# Fitting a nanobody to a PadR domain

The surface this nanobody covers combines a helical face, neighboring strands and a loop bearing prolines and basic side chains. It belongs to a Deinococcus protein containing a PadR transcription regulator N-terminal domain.

Target sequence: MARVPHTSPHTRAVLAALLAAYPAHRYGYDLSKQTELKSGTLYPILQRLHEQGYLVAEWEASPHAGKPPRHIYRLTEDGLRLAREQRGENQRLRLKGALA

Starting nanobody: QVQLVETGGGLVQPGGSLRLSCTASGFTFSLSLDNWVRQAPGKGLEWLSGIPGSSGTTYYADSVKGRFTISRDNAKNTLYLQMNSLQPDDTAVYFCAKLLGGPSDDSDLEDYFAYWGQGTQVTVSS

All structures here are computed, so every effect on binding is a prediction rather than a measurement. Numbering is sequential along each chain and follows no antibody scheme. Mutated residues always belong to the binder, and the residues they touch belong to the target. Each round begins from the running best, initially the starting nanobody.

## The target's strands and loop

Problem 1. Ser30 hydrogen-bonds to Gln47 through backbone, Pro52 rests on Trp59, and binder Tyr59 bonds to the backbone of target Trp59 while touching that residue, Ala61 and Pro69. Does the variant with Ser30 to Asp, Pro52 to Gly and Tyr59 to Ala lose predicted affinity?

Solution. Yes, predicted affinity is lost. Asp30 still bonds to Gln47, but Gly52 only grazes Trp59, and Ala59 gives up the hydrogen bond and Ala61. The smaller residues probably leave the tryptophan poorly covered.

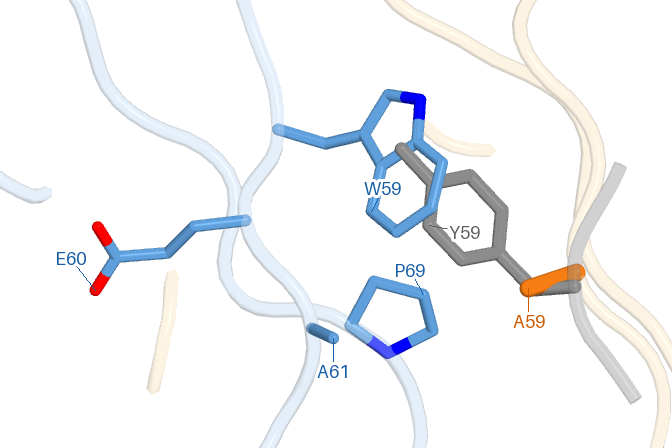
Tyr59 to Ala, with the old side chain gray, the new one orange, and target Trp59, Ala61 and Pro69 blue. These views use one predicted model apiece and draw its polar contacts as dashes; the text counts only contacts that most of the models share.

Problem 2. Asp105 touches His64 and forms a salt bridge with Arg70, while Tyr112 lies against Lys67 and Pro68. Is Asp105 to Pro with Tyr112 to Arg expected to enhance or reduce affinity?

Solution. It is expected to reduce it. Pro105 meets Tyr29 and Arg70 without pairing charges, Arg112 makes little contact, and binder Ser107 and Phe113 lose their loop contacts. A looser hold on the loop may be responsible.

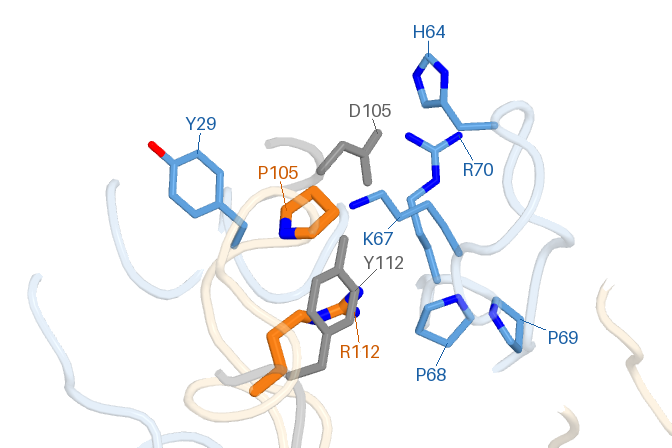
Asp105 to Pro and Tyr112 to Arg beside target Lys67, Pro68 and Arg70.

Problem 3. Leu100 touches Tyr43, Asp105 pairs with Arg70, and Tyr112 covers Lys67 and Pro68. How does predicted affinity change with Leu100 to Ile, Asp105 to Ser and Tyr112 to Lys?

Solution. Predicted affinity falls. Ile100 keeps Tyr43, but Ser105 hardly reaches Arg70, and Lys112 sits near target Lys67, where the like charges may repel.

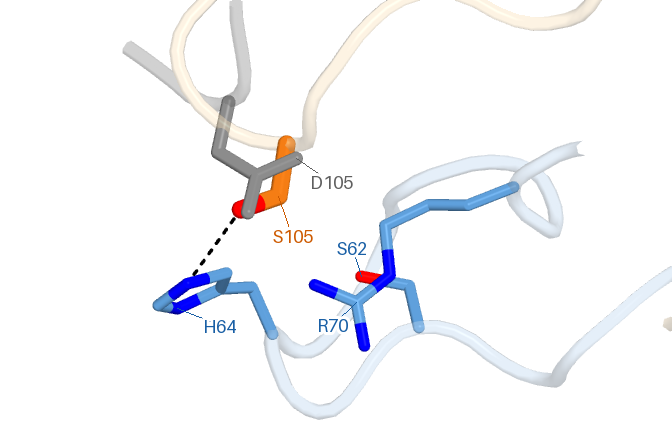
Asp105 to Ser beside target Ser62, His64 and Arg70.

Problem 4. Pro52 contacts Trp59, Ser107 has a backbone hydrogen bond with Lys67, and Leu109 touches Pro68. What do Pro52 to Phe, Ser107 to Gln and Leu109 to Phe do to predicted affinity?

Solution. They lower it sharply. No reliable pose emerges, so crowding by the larger side chains is only a guess.

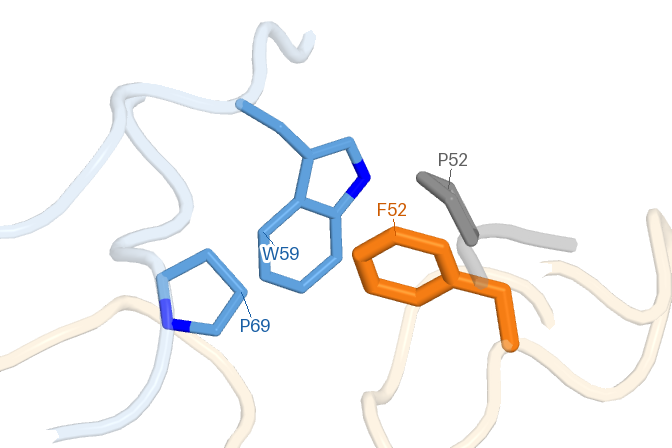
Pro52 to Phe with target Trp59 and Pro69.

Problem 5. Thr28 grazes Gln47, and Asp105 engages His64 and Arg70. Does the variant with Thr28 to Asn and Asp105 to Thr lose predicted affinity?

Solution. No, predicted affinity is roughly preserved, and the running best stays. The salt bridge disappears, but binder Phe27 gains target Pro44 and binder Leu100 bonds to target Tyr73. Either these compensate or the bridge contributes little here.

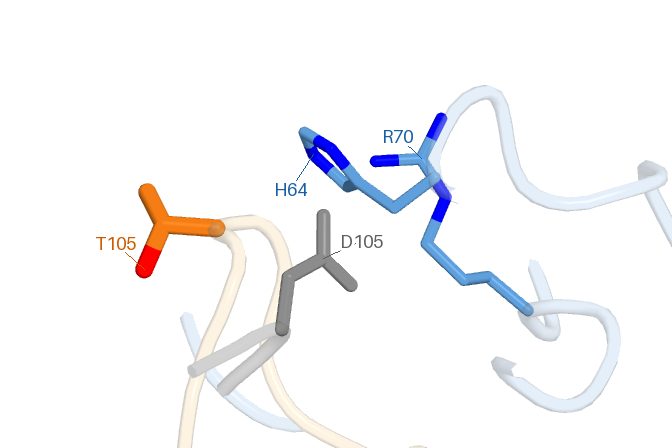
Asp105 to Thr beside target His64 and Arg70.

Problem 6. Phe29 brushes Gln47, Tyr59 holds target Trp59, and Leu100 touches Tyr43. Are Phe29 to Glu, Tyr59 to Val and Leu100 to Thr together expected to enhance or reduce affinity?

Solution. They are expected to reduce it greatly. The pose is too uncertain for contacts to explain why, although all three mutations remove nonpolar surface.

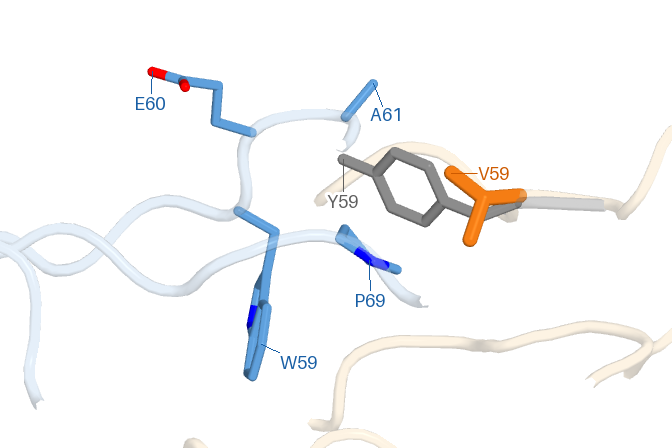
Tyr59 to Val, laid onto the earlier pose, with target Trp59, Ala61 and Pro69.

## The helical face

Problem 7. Ser30 has its backbone bond with Gln47, and Gly102 skims Tyr29 and Tyr43. Describe the change in predicted affinity from Ser30 to Pro with Gly102 to Phe.

Solution. Predicted affinity rises, and both mutations enter the running best. Phe102 nestles among Gly28, Ser39, Leu42, Tyr43, Leu46 and Tyr73. Pro30 leans on Gln47, and binder Leu31 gains packing and a backbone bond with target Tyr43. The ring probably fills a largely nonpolar hollow that glycine leaves empty, though neither mutation is tested alone.

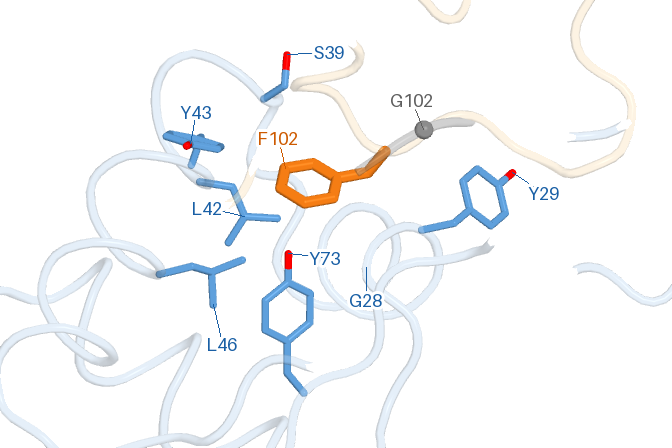
Gly102 to Phe with target Gly28, Ser39, Leu42, Tyr43 and Leu46.

Problem 8. Pro30 now rests on Gln47, and Phe102 occupies the hollow. What do Pro30 to Leu and Phe102 to Asn do to predicted affinity?

Solution. They lower it. Leu30 makes a backbone bond with Gln47, while Asn102 turns to the backbones of Pro69 and His71. Binder Phe29 and Leu31 lose target Tyr43. The new polar bonds seem a poor trade for buried nonpolar surface.

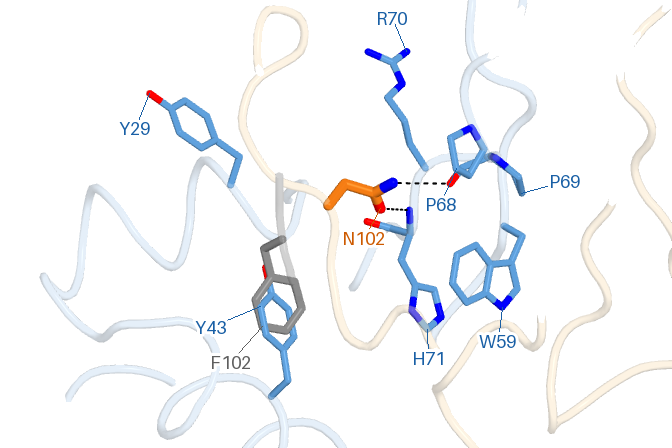
Phe102 to Asn with target Tyr43, Pro69, Arg70 and His71.

Problem 9. Pro30 contacts Gln47, and Ser107 has a backbone bond with Lys67. Does the variant with Pro30 to His and Ser107 to Glu lose predicted affinity?

Solution. Yes, predicted affinity is lost. His30 exchanges packing for a backbone bond with Gln47, and Glu107 keeps the Lys67 bond. These contacts explain little, but proline's rigidity may matter.

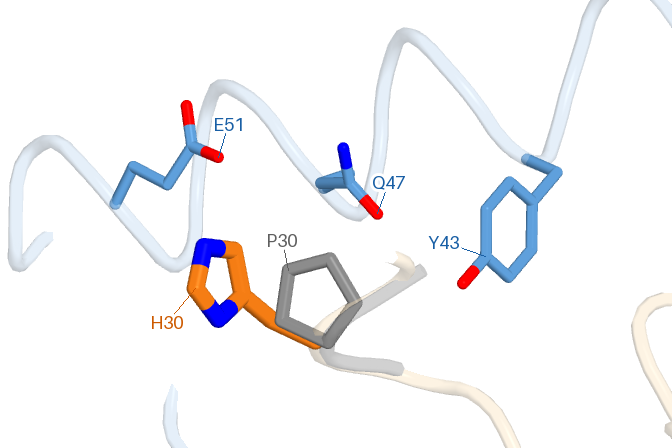
Pro30 to His beside target Tyr43, Gln47 and Glu51.

Problem 10. Phe29 touches Tyr43, and Leu31 sits among Tyr43, Leu46, Gln47, His50 and His71. Is Phe29 to Arg with Leu31 to Phe expected to enhance or reduce affinity?

Solution. It is expected to reduce it. Arg29 retains Tyr43 and Phe31 adds Ala57 and Tyr73, but binder Leu100 loses target Tyr43. Reaching more residues need not mean fitting better, and the ring may be too bulky.

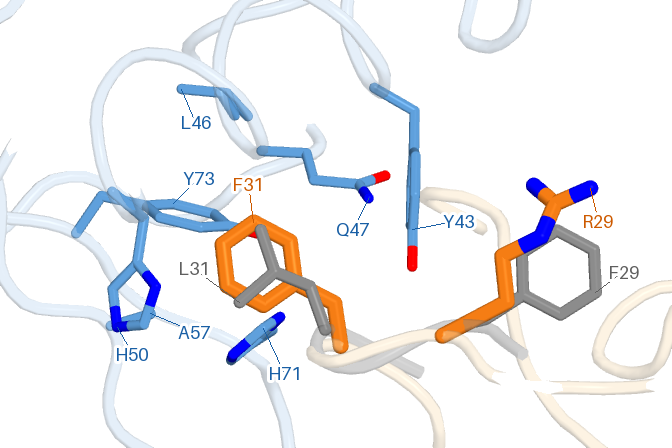
Leu31 to Phe and Phe29 to Arg with target Tyr43, Gln47 and His50.

## CDR3 between loop and helices

Problem 11. Asp105 engages His64, Lys67 and Arg70, Asp108 has no lasting partner, and Tyr112 covers Lys67 and Pro68. Describe the change in predicted affinity from Asp105 to Glu, Asp108 to Pro and Tyr112 to Arg.

Solution. Predicted affinity rises, and all three are carried forward. Glu105 keeps the Arg70 salt bridge and adds a hydrogen bond to Ser62, while binder Asp106 pairs with target Lys67. Pro108 and Arg112 make little or no contact. The longer acid may suit this basic loop, and proline may stiffen CDR3, but their contributions cannot be separated.

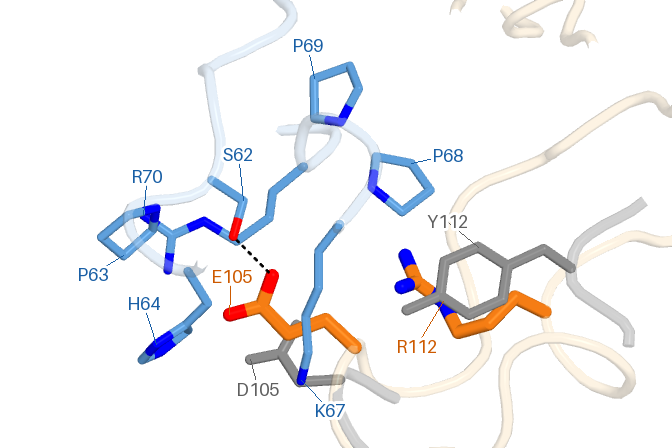
Asp105 to Glu and Tyr112 to Arg with target Ser62, Lys67, Pro68 and Arg70.

Problem 12. Leu33 lies against Trp59 and Pro69, and Glu105 holds Ser62, Lys67 and Arg70. What do Leu33 to Val and Glu105 to Tyr do to predicted affinity?

Solution. They lower it steeply, and the binder cannot be placed with confidence. Shortening a nonpolar contact while removing a charge could be the cause.

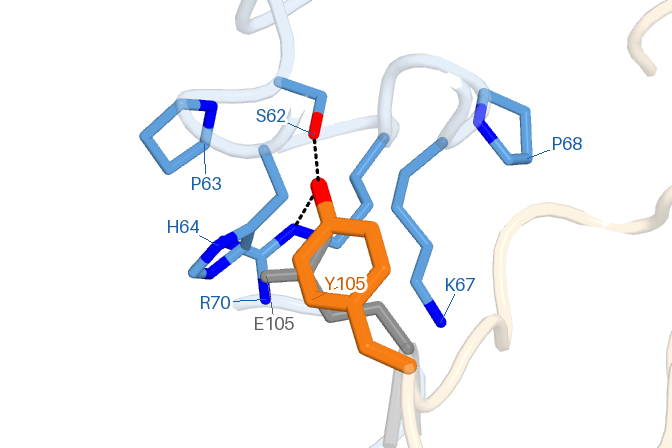
Glu105 to Tyr with target Ser62, Lys67 and Arg70.

Problem 13. Phe102 fills the hollow, Pro103 grazes Tyr29, and Glu110 has no stable contact. Does the variant with Phe102 to Met, Pro103 to Ala and Glu110 to Ser lose predicted affinity?

Solution. No, predicted affinity is about the same, and the running best stands. Met102 reaches the same residues as the ring, while Ala103 and Ser110 remain peripheral. The hollow apparently accepts a large nonpolar side chain that is not aromatic.

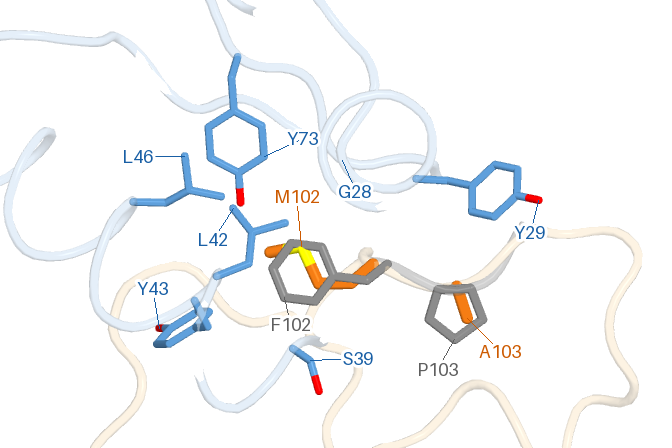
Phe102 to Met and Pro103 to Ala with target Tyr29, Leu42, Tyr43 and Leu46.

Problem 14. Phe29 touches Tyr43, Phe102 reaches Leu46 in the hollow, and Glu105 pairs with Arg70. Are Phe29 to Asn, Phe102 to Leu and Glu105 to Pro expected to enhance or reduce affinity?

Solution. A large reduction is expected. Asn29 loses Tyr43, Leu102 falls short of Leu46, and Pro105 leaves the loop for target Tyr29. Binder Asp106 also loses its salt bridge. The losses on helix and loop probably add up.

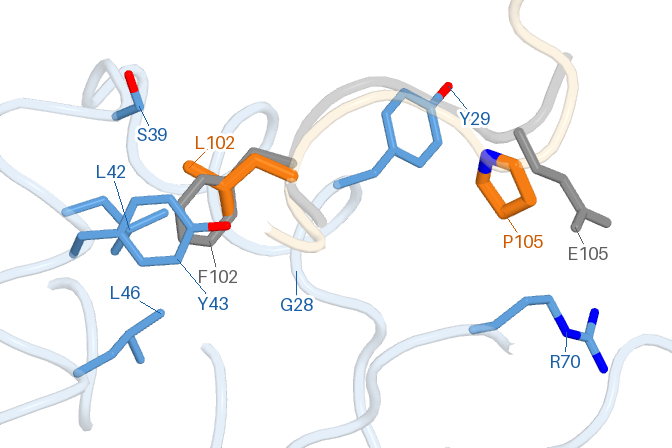
Phe102 to Leu and Glu105 to Pro with target Tyr29, Leu46 and Arg70.

## CDR1 and CDR3 around target Tyr43 and Trp59

Problem 15. Leu31 sits against the helix with backbone bonds to Tyr43 and His71, and Gly101 bonds backbone to backbone with Tyr29. Describe the change in predicted affinity from Leu31 to Ile with Gly101 to Pro.

Solution. Predicted affinity falls sharply. The pose shifts, leaving Ile31 without a steady partner and Pro101 against Tyr43 and Tyr73. Isoleucine's branching near the backbone, proline's restricted geometry or both may prevent the earlier fit.

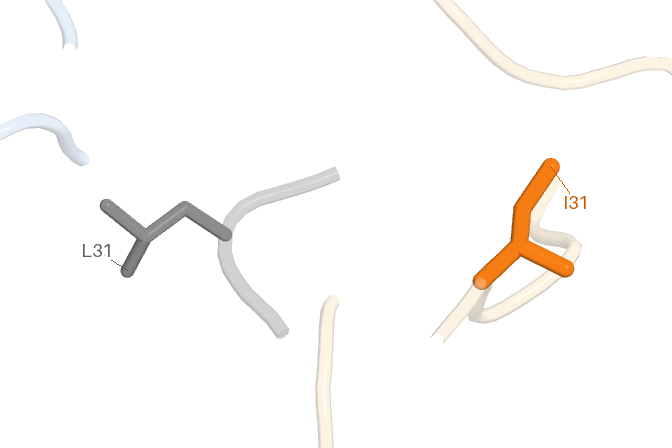
Leu31 to Ile, with the old binder laid onto the new pose and no target residue near enough to draw.

Problem 16. Leu99 contacts Trp59 and Pro68, and Glu105 engages Ser62, Lys67 and Arg70. What do Leu99 to Glu and Glu105 to Asp do to predicted affinity?

Solution. They lower it greatly. Glu99 scarcely meets Trp59. Asp105 keeps Ser62, but the salt bridges to target Arg70 and Lys67 vanish. Since aspartate serves at 105 in earlier designs, a charge in the nonpolar site at 99 is the likelier culprit.

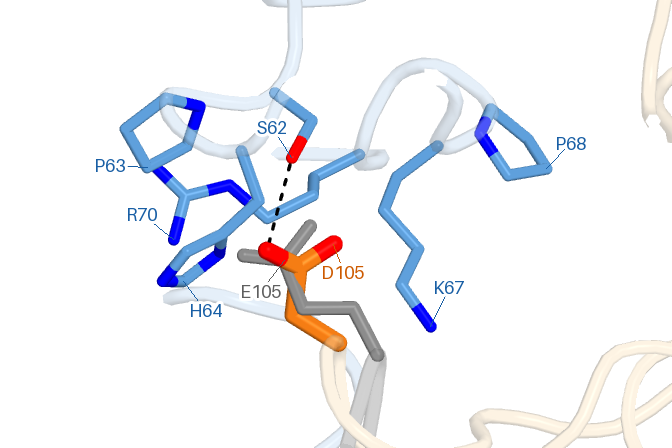
Glu105 to Asp beside target Ser62, Lys67 and Arg70.

Problem 17. Ser32 lightly touches Tyr43 and Trp59, and Pro103 brushes Tyr29. Does the variant with Ser32 to Trp and Pro103 to Tyr lose predicted affinity?

Solution. Yes, predicted affinity is lost. Both rings remain as marginal as the residues they replace, so the contacts do not explain the decline.

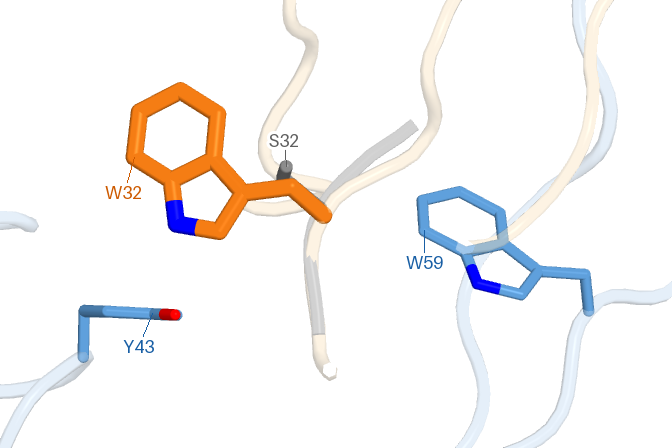
Ser32 to Trp with target Tyr43 and Trp59.

Problem 18. Leu31 holds the helix and His71, Leu99 touches Trp59 and Pro68, and Pro103 skims Tyr29. Are Leu31 to Tyr, Leu99 to Ile and Pro103 to Leu expected to enhance or reduce affinity?

Solution. They are expected to reduce it severely. Tyr31 bonds to His50 but loses the backbone bonds and the packing against Tyr43 and Leu46. Ile99 loses Trp59, and Leu103 stays marginal. Shape appears to matter at 31 and 99, beyond nonpolar character.

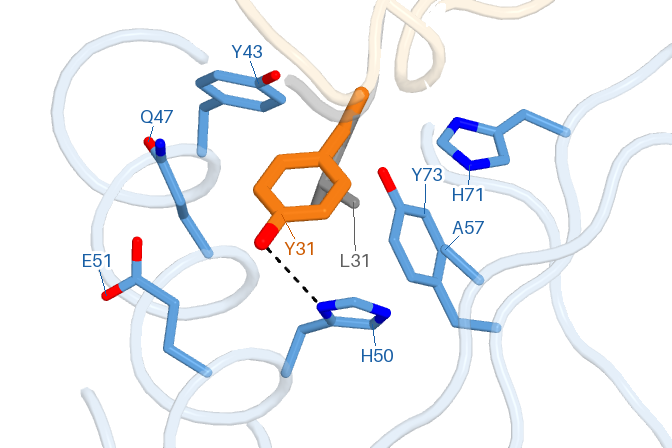
Leu31 to Tyr with target Tyr43, Gln47, His50 and His71.

Problem 19. Leu99 rests against Trp59 and Pro68, and Pro103 grazes Tyr29. Describe the change in predicted affinity from Leu99 to Met with Pro103 to Ala.

Solution. Predicted affinity rises, and both mutations are kept. Their partners are unchanged, but binder Leu31 gains a backbone bond with target Trp59, and binder Arg112 settles on target Pro68. Flexible methionine may let the surfaces seat better, though Ala103 could contribute.

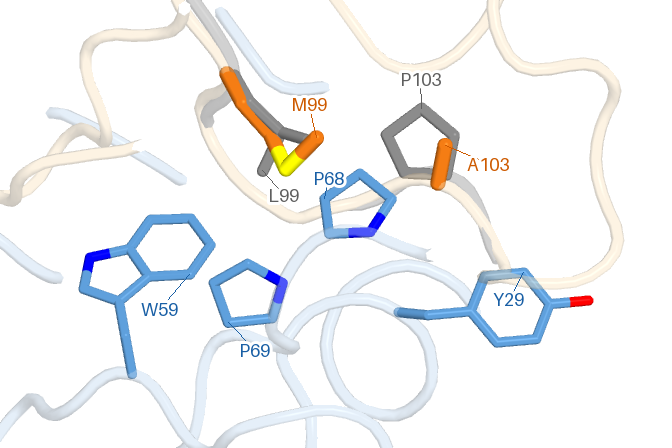
Leu99 to Met and Pro103 to Ala with target Tyr29, Trp59 and Pro68.

## The whole interface

The overall best design comes from round 19 and is predicted to bind far better than the start. It carries Ser30 to Pro, Leu99 to Met, Gly102 to Phe, Pro103 to Ala, Asp105 to Glu, Asp108 to Pro and Tyr112 to Arg.

Final nanobody: QVQLVETGGGLVQPGGSLRLSCTASGFTFPLSLDNWVRQAPGKGLEWLSGIPGSSGTTYYADSVKGRFTISRDNAKNTLYLQMNSLQPDDTAVYFCAKMLGFASEDSPLEDRFAYWGQGTQVTVSS

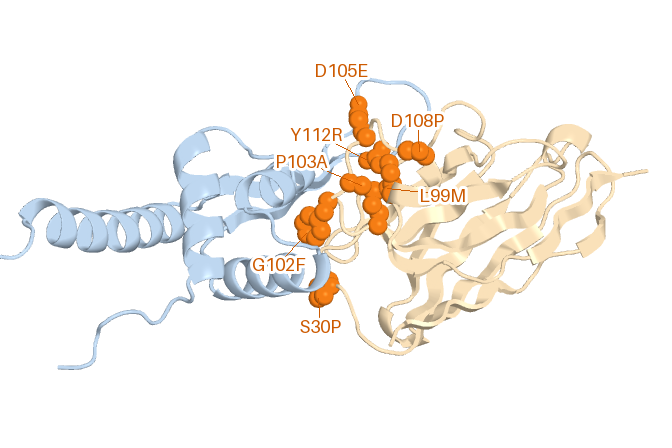
The final complex, with the target pale blue, the binder pale orange and side chains that differ from the start as orange spheres.

Against the target's helices, the predictions favor binder Pro30, Leu31 and a large nonpolar residue at 102, either phenylalanine or methionine. Around target Trp59, Pro68 and Pro69, they favor a nonpolar cover from binder Leu33, Trp47, Pro52, Tyr59, Met99 and Leu109. For target Arg70 and Lys67, they favor the binder's acidic Glu105 and Asp106.

Because mutations come in groups, the warnings are inferences. The predictions favor avoiding rings or isoleucine at binder position 31, smaller residues at 59, a charge at 99, a small polar residue at 102, and replacement of Glu105 once it holds the loop.